Q: A phenylalanine stands out on a helix near the C-terminus of this target, a bacterial four helix bundle protein. Its sequence is: MNYKELDAWKESMELVQLVYEITQKFPSEEKFGLVSQLRRASVSVPSNIAEGCSRSSNKEYKRFVEIALGSILELETQLIIAAKLKLIHSEHPVFKKIENTIKIMHGLIRFLKKNS

The binder is a nanobody that starts as: EVQLVESGGGVVQPGRSLRLSCAASGFDFMDMYMHWVRQAPGKGLEWIGNIGFPSNTYYNPSLKSLVTISRDDSTNTLYLQMNSLRAEDTAIYYCARGLLPGLQVLSPEGLDSWGKGTLVTVSS

This is the structural model for those sequences.
């Protein structure tokens, strides 16, 4: 199975790009604050999805998708914080992309649980 | 148990349109990429296209202008709209399910479950 064909990986790769574009516009005082945190959380999402594909069991794969889910929820929270601080617009397209990616991850988790 | 039942096939005249349906049961329909594939008499399988979540559609480039795939997640039904039908569109039309939620495959080789198909005959 090629992880690059998974919507979870594709969508989370686009999330990384959006987060870097968003945080490039943040004030310099956030470089080691929200910028660093947002970028780290965003990169973790597709990284864990890809690592899960290397595992031989659905149970192990599910654990990596769950780790990725934790990272995207962290990312969402930090973006909500950024929006409350007026660092991004509250209706930025990134929020819908996060919502859709979470739904995709839940579907994958449900399937892997039922087939473990 | 996973079940896919196609319907809506039959004999149609060239130039007409036809909508095929696929009733799905036994799995979380919304989570899966759903596919249409056809097989003309004496030919191999030809992948038509797929539809995933939320409504991402991909089509065989040779058929892109002739077909539209849609889904209704509230009724677990997959649809294939075919327009301007030609004799070469005569085939058995199958619906099929992808292997994993969110796994996009652009060919018949990665499909997990198949219906029995519905015959479409385009003749004057």

How do the two meet?

A: All structures and binding effects described here are computed, and none is measured. With each chain numbered sequentially, not by an antibody scheme, that phenylalanine is target Phe111. The binder's CDR1 and CDR3 loops both rest against it. CDR3 also runs along the target's N-terminal stretch, while CDR2 lies by target Asn100, Lys103 and Ile104.

Q: The starting design is the incumbent, the one to beat. How does P101V/G102Y compare?

A: In CDR3, Pro101 rests on target Gly107, Leu108 and Phe111, and Gly102 makes a backbone-to-backbone hydrogen bond with target Asp7. The pair of mutations is predicted to destabilize the complex greatly. No reliable binding geometry emerges. Crowding or a looser loop could be responsible, but this variant cannot separate the two changes.

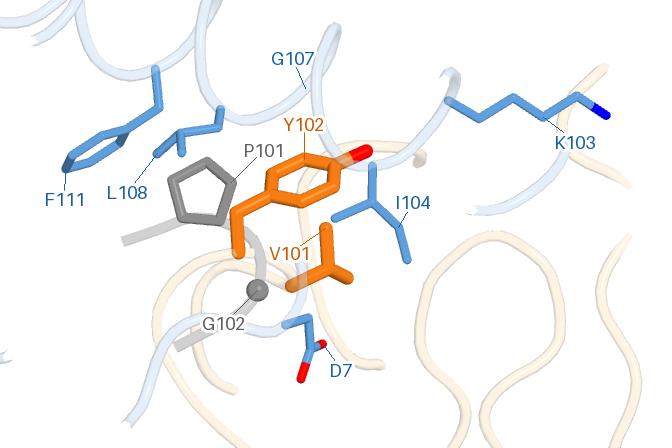
P101V/G102Y near target Asp7, Gly107, Leu108 and Phe111, with old side chains gray, new ones orange and target residues blue. Throughout, dashed lines are the polar contacts of just the one model drawn; the description keeps to bonds found in a majority of the models.

Q: What about L100Q, in the same loop?

A: Binder Leu100 lies against target Met1 and Phe111. With glutamine, computed binding goes down, and the binder's placement becomes uncertain. A polar amide is probably a poor partner for those two hydrophobic side chains.

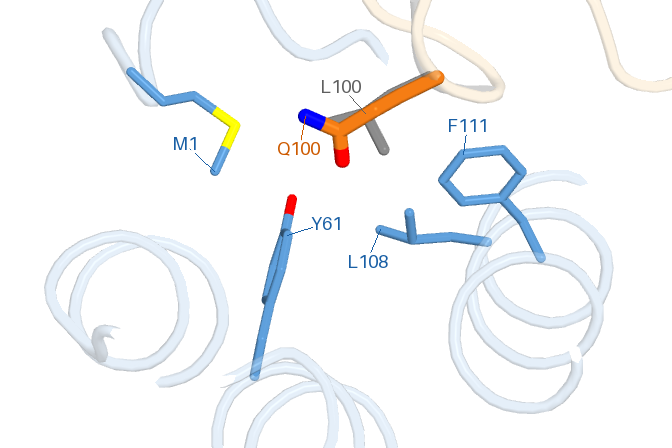
L100Q with target Met1, Tyr61, Leu108 and Phe111.

Q: What does M32Y do?

A: Met32, in CDR1, also leans on target Phe111. This variant is a better predicted binder and becomes the incumbent. The tyrosine only grazes Phe111, so direct contacts do not explain the gain.

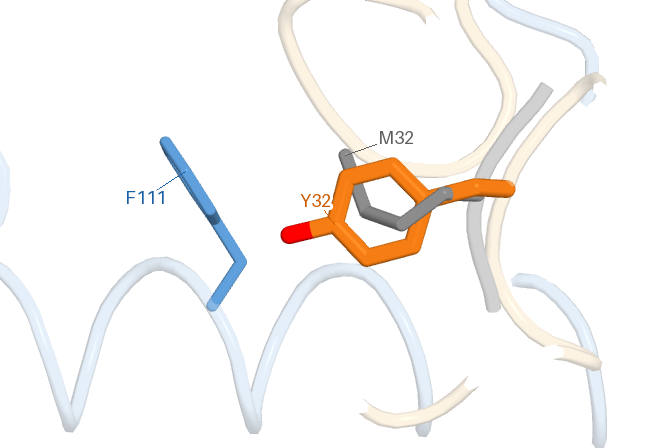
M32Y beside target Phe111.

Q: With Tyr32 carried forward, how does Q104Y fare?

A: The backbone of Gln104, in CDR3, hydrogen-bonds to that of target Glu5. The modelled interface deteriorates sharply, leaving no dependable pose. Tyrosine has the same backbone groups, so the trouble presumably lies in fitting its ring or losing the glutamine side chain.

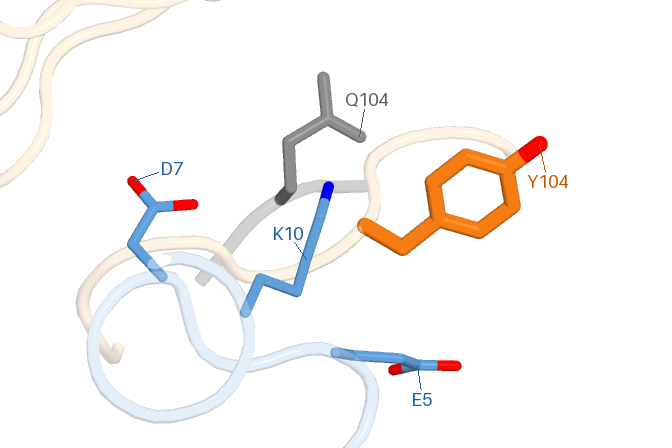
Q104Y with target Glu5, Asp7 and Lys10.

Q: And F53T, in CDR2?

A: Binder Phe53 spans target Asn100, Lys103 and Ile104. The variant is expected to be a much weaker binder. Its contacts cannot be assigned with confidence, but threonine is probably too small to cover the helix surface as the aromatic ring does.

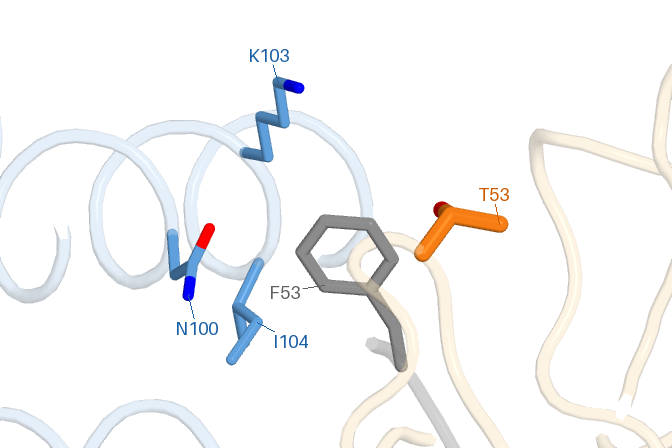
F53T facing target Asn100, Lys103 and Ile104.

Q: What happens with D31E/P101Y?

A: Asp31, in CDR1, sits against target Gly107 and forms a salt bridge with target Arg110. In the incumbent, binder Pro101 touches target Gly107 and Phe111. Computed binding falls steeply, with no trustworthy arrangement of the chains. Both replacements are larger and may hold the binder away from the helix, though neither can be blamed alone.

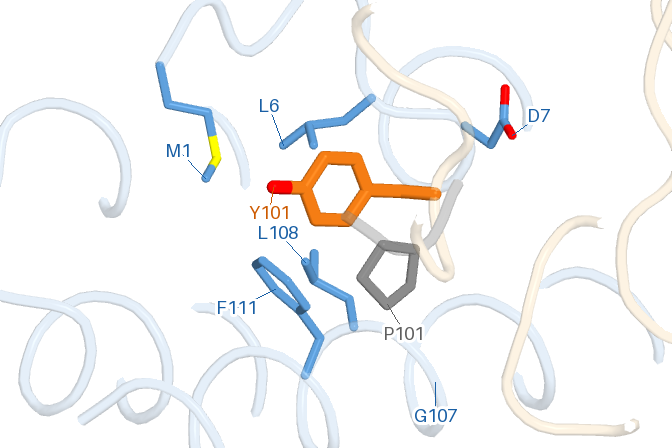
The P101Y mutation with target Met1, Asp7, Gly107 and Phe111.

Q: How does G102N do on its own?

A: Binder Gly102 bonds to target Asp7 through its backbone. Asparagine makes a far poorer predicted binder, whose position is unresolved. Glycine may be needed for its small size, or for backbone angles that other residues adopt less easily.

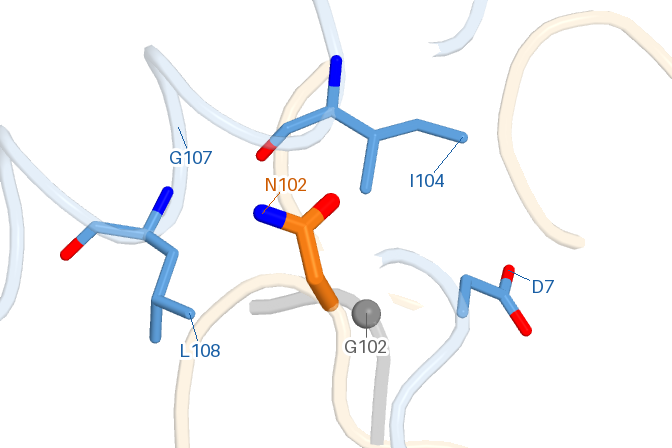
G102N laid onto the incumbent's pose, with target Asp7, Ile104, Gly107 and Leu108.

Q: What is the effect of L99P?

A: Leu99, in CDR3, has only glancing contact with target Phe111. Proline is predicted to stabilize the complex, and this variant takes over as the incumbent. The contact remains marginal. Because proline restricts the backbone, it may help hold CDR3 in a shape suited to the target.

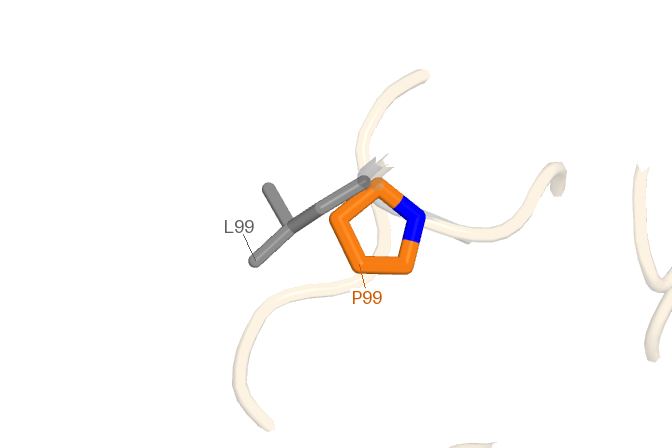
L99P, with no target residue near enough to be drawn.

Q: On that background, what about P101I/G102K?

A: Binder Pro101 still meets target Gly107 and Phe111, and Gly102 still pairs with target Asp7. The modelled interface deteriorates severely, and no clear pose remains. Added bulk is again a plausible cause, although the share of each mutation is unknown.

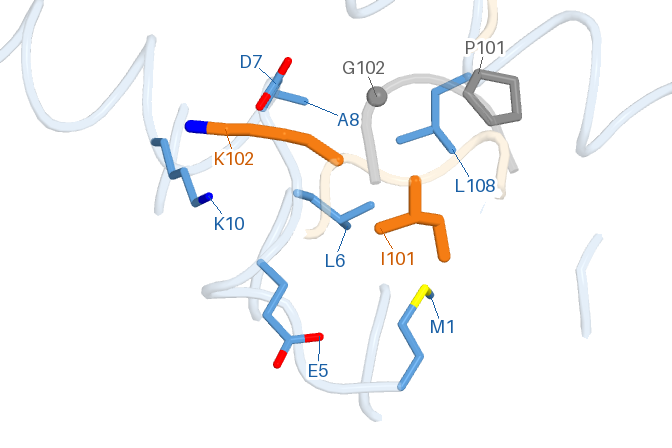
P101I/G102K laid onto the incumbent's pose, with target Glu5, Leu6, Asp7 and Leu108.

Q: And an aromatic ring there, G102F?

A: This replaces the glycine bonded to target Asp7, and computed binding drops a long way. Binder Phe102 keeps the backbone hydrogen bond and presses against target Asp7, Ile104 and Gly107. However, binder Asp31 and Pro101 both lose their contact with Gly107. The ring seems to make room for itself by displacing its neighbours, so new contacts need not mean a better fit.

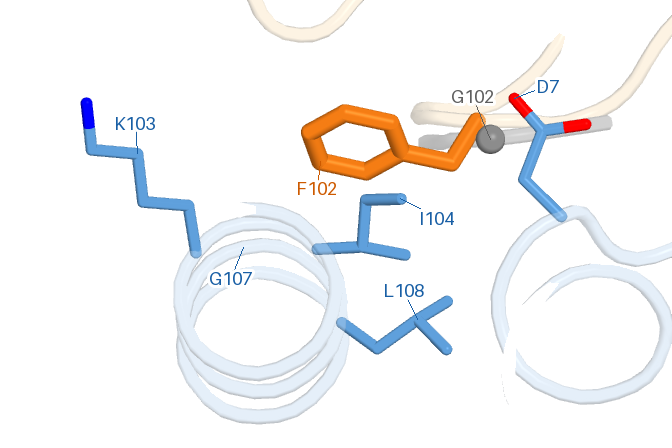
G102F among target Asp7, Ile104, Gly107 and Leu108.

Q: What if it comes with a CDR1 mutation, as M30E/G102F?

A: Binder Met30 just brushes target Arg110, while Gly102 has its bond to target Asp7. This too is expected to be a much weaker binder than the incumbent. Glu30 gains a salt bridge to target Lys103, but Phe102 behaves as before, and the same contacts with target Gly107 disappear. The new charge pair apparently cannot offset the ring.

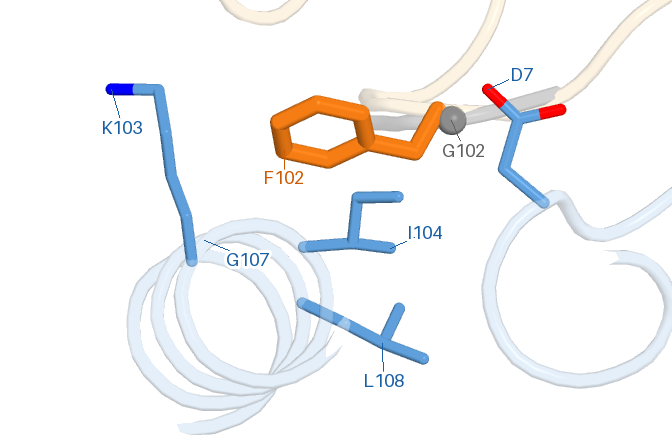
The G102F mutation of M30E/G102F, with target Asp7, Lys103, Ile104 and Gly107.

Q: How does P54N compare?

A: Pro54, in CDR2, scarcely reaches target Asn100. The mutation is predicted to destabilize the complex strongly. Asparagine touches that residue just as lightly, so the contacts offer no explanation. Proline may instead shape the loop that presents binder Phe53.

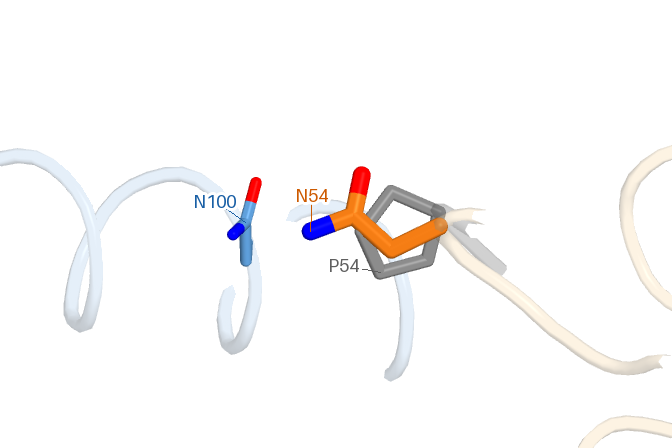
P54N next to target Asn100.

Q: And P54Y?

A: Starting from the same faint contact with target Asn100, tyrosine gives a poorer predicted binder, though the loss is smaller than with asparagine. It hydrogen-bonds to target Glu11 and lies against Glu11, Asn100 and Ile104. These additions may partly repay the cost of removing proline.

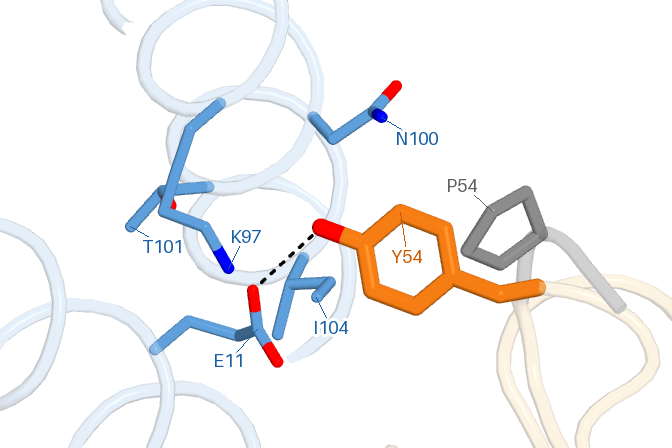
P54Y with target Glu11, Asn100 and Ile104.

Q: What does G102A do?

A: It adds just a methyl group to the glycine that pairs with target Asp7. Computed binding goes down sharply, and the binder cannot be placed reliably. Taken with asparagine and phenylalanine, this suggests that the position has no comfortable way to carry a side chain.

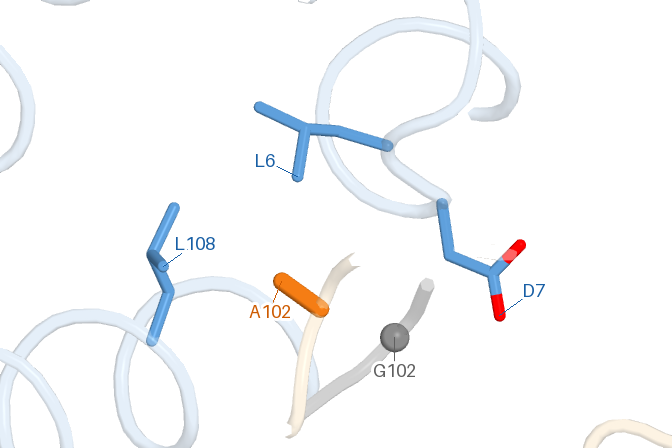
G102A near target Leu6, Asp7 and Leu108.

Q: What about D31N?

A: Binder Asp31 touches target Gly107 and pairs its charge with target Arg110. The amide version is a far poorer predicted binder. Asn31 retains the Gly107 contact but loses the salt bridge. Since the two side chains are nearly the same size, the negative charge is probably what matters.

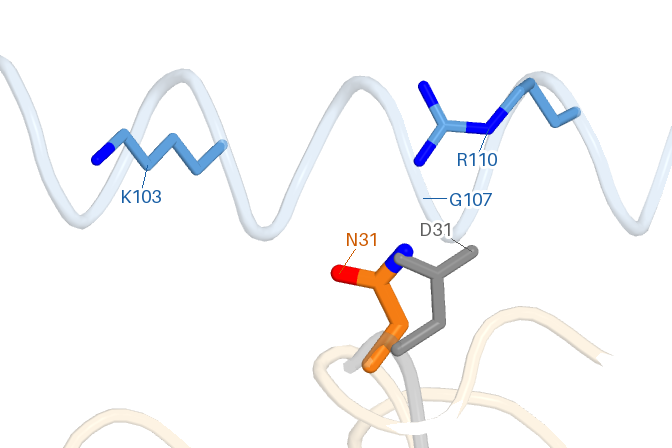
D31N with target Lys103, Gly107 and Arg110.

Q: How does D28T/Y33H fare?

A: In CDR1, Asp28 forms a salt bridge with target Lys114, and Tyr33 both rests on and hydrogen-bonds to target Asp7. The modelled interface improves, and both mutations join the incumbent. His33 preserves both interactions with Asp7, while Thr28 gives up the salt bridge and only skims target Arg110. The smaller ring may fit better beside Asp7, but neither mutation can be credited separately.

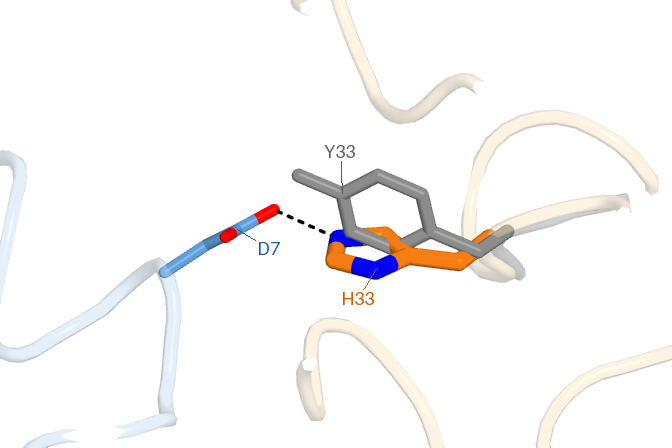
The Y33H mutation beside target Asp7.

Q: What about Y32H, one position back?

A: Binder Tyr32 makes only slight contact with target Phe111. With histidine, the nanobody is expected to be a much weaker binder. Yet His32 lies more fully against Phe111, binder Leu100 gains contact with target Leu108, and binder Leu103 reaches target Met1. These contacts do not account for the loss. Tyrosine might support the binder's own loops better than histidine or methionine does.

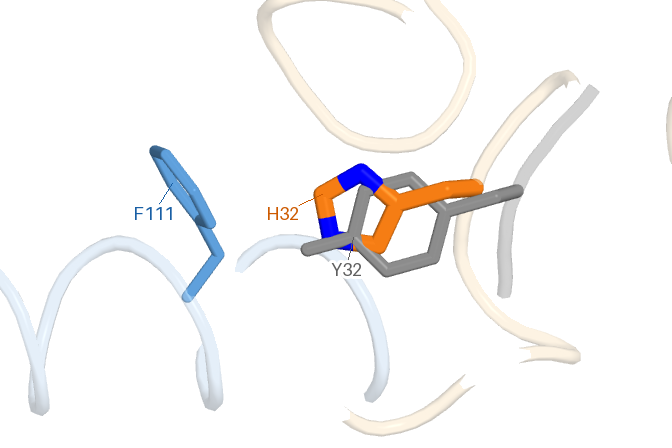
Y32H beside target Phe111.

Q: What happens with L100V?

A: Binder Leu100 covers target Met1 and Phe111. Computed binding goes up with valine, making this variant the incumbent. Val100 keeps both partners. Unlike glutamine it is hydrophobic, and its shorter, branched side chain may settle there with less loss of freedom than leucine.

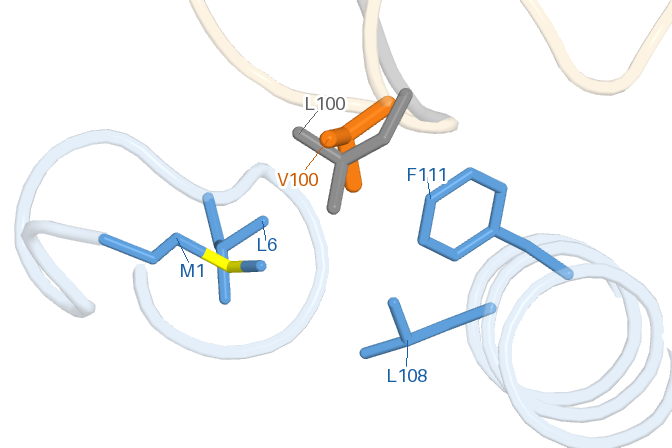
L100V with target Met1, Leu6, Leu108 and Phe111.

Q: And T28W?

A: Binder Thr28 is at the edge of contact with target Arg110. Predicted binding is essentially unchanged, so the incumbent stays. Tryptophan does lie against Arg110, but that extra contact appears to bring little net benefit.

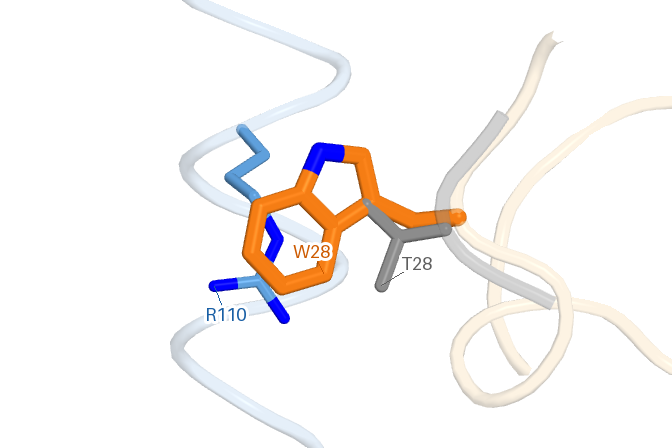
T28W beside target Arg110.

Q: Which design ranks highest overall?

A: The one carrying D28T/M32Y/Y33H/L99P/L100V. It is a far better predicted binder than the start, and its interface is modelled with confidence. Its sequence is: EVQLVESGGGVVQPGRSLRLSCAASGFTFMDYHMHWVRQAPGKGLEWIGNIGFPSNTYYNPSLKSLVTISRDDSTNTLYLQMNSLRAEDTAIYYCARGPVPGLQVLSPEGLDSWGKGTLVTVSS

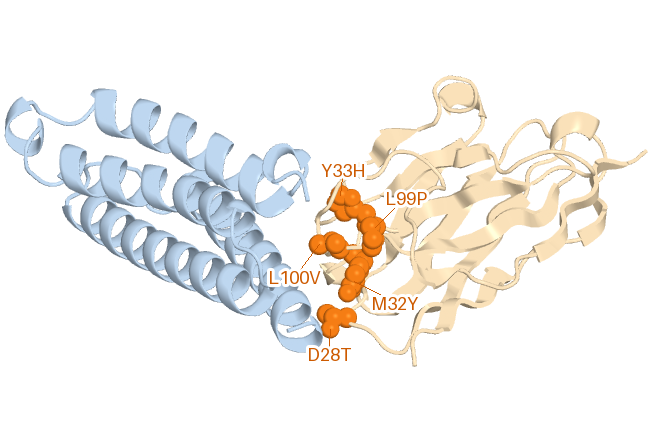
The whole final complex, with the target pale blue, the binder pale orange and side chains that differ from the start as orange spheres.

Q: What does this target want from a binder?

A: The predictions favor a compact CDR3 that fits closely. Binder position 100 suits a small hydrophobic side chain, here valine, against target Met1 and Phe111, followed by Pro101 over target Gly107 and Phe111. Binder Gly102 and Gln104 pair their backbones with target Asp7 and Glu5 respectively, while the leucine between them rests on target Glu5 and Leu6.

In the binder's other loops, they favor a negative charge at 31 for target Arg110, a hydrogen-bonding ring at 33 for target Asp7, and a broad hydrophobic ring at 53 against the helix around target Ile104. Binder Tyr32, Pro54 and Pro99 are preferred despite little direct contact, possibly because they shape the loops. Position 28 seems tolerant.

They argue against adding a side chain at binder position 102, making 100 polar, neutralizing 31, shrinking 53 or placing tyrosine at 104. Bulk at 101 is also suspect, though it appears only alongside other mutations. Extra contacts are not favored when they cost the close fit around target Gly107.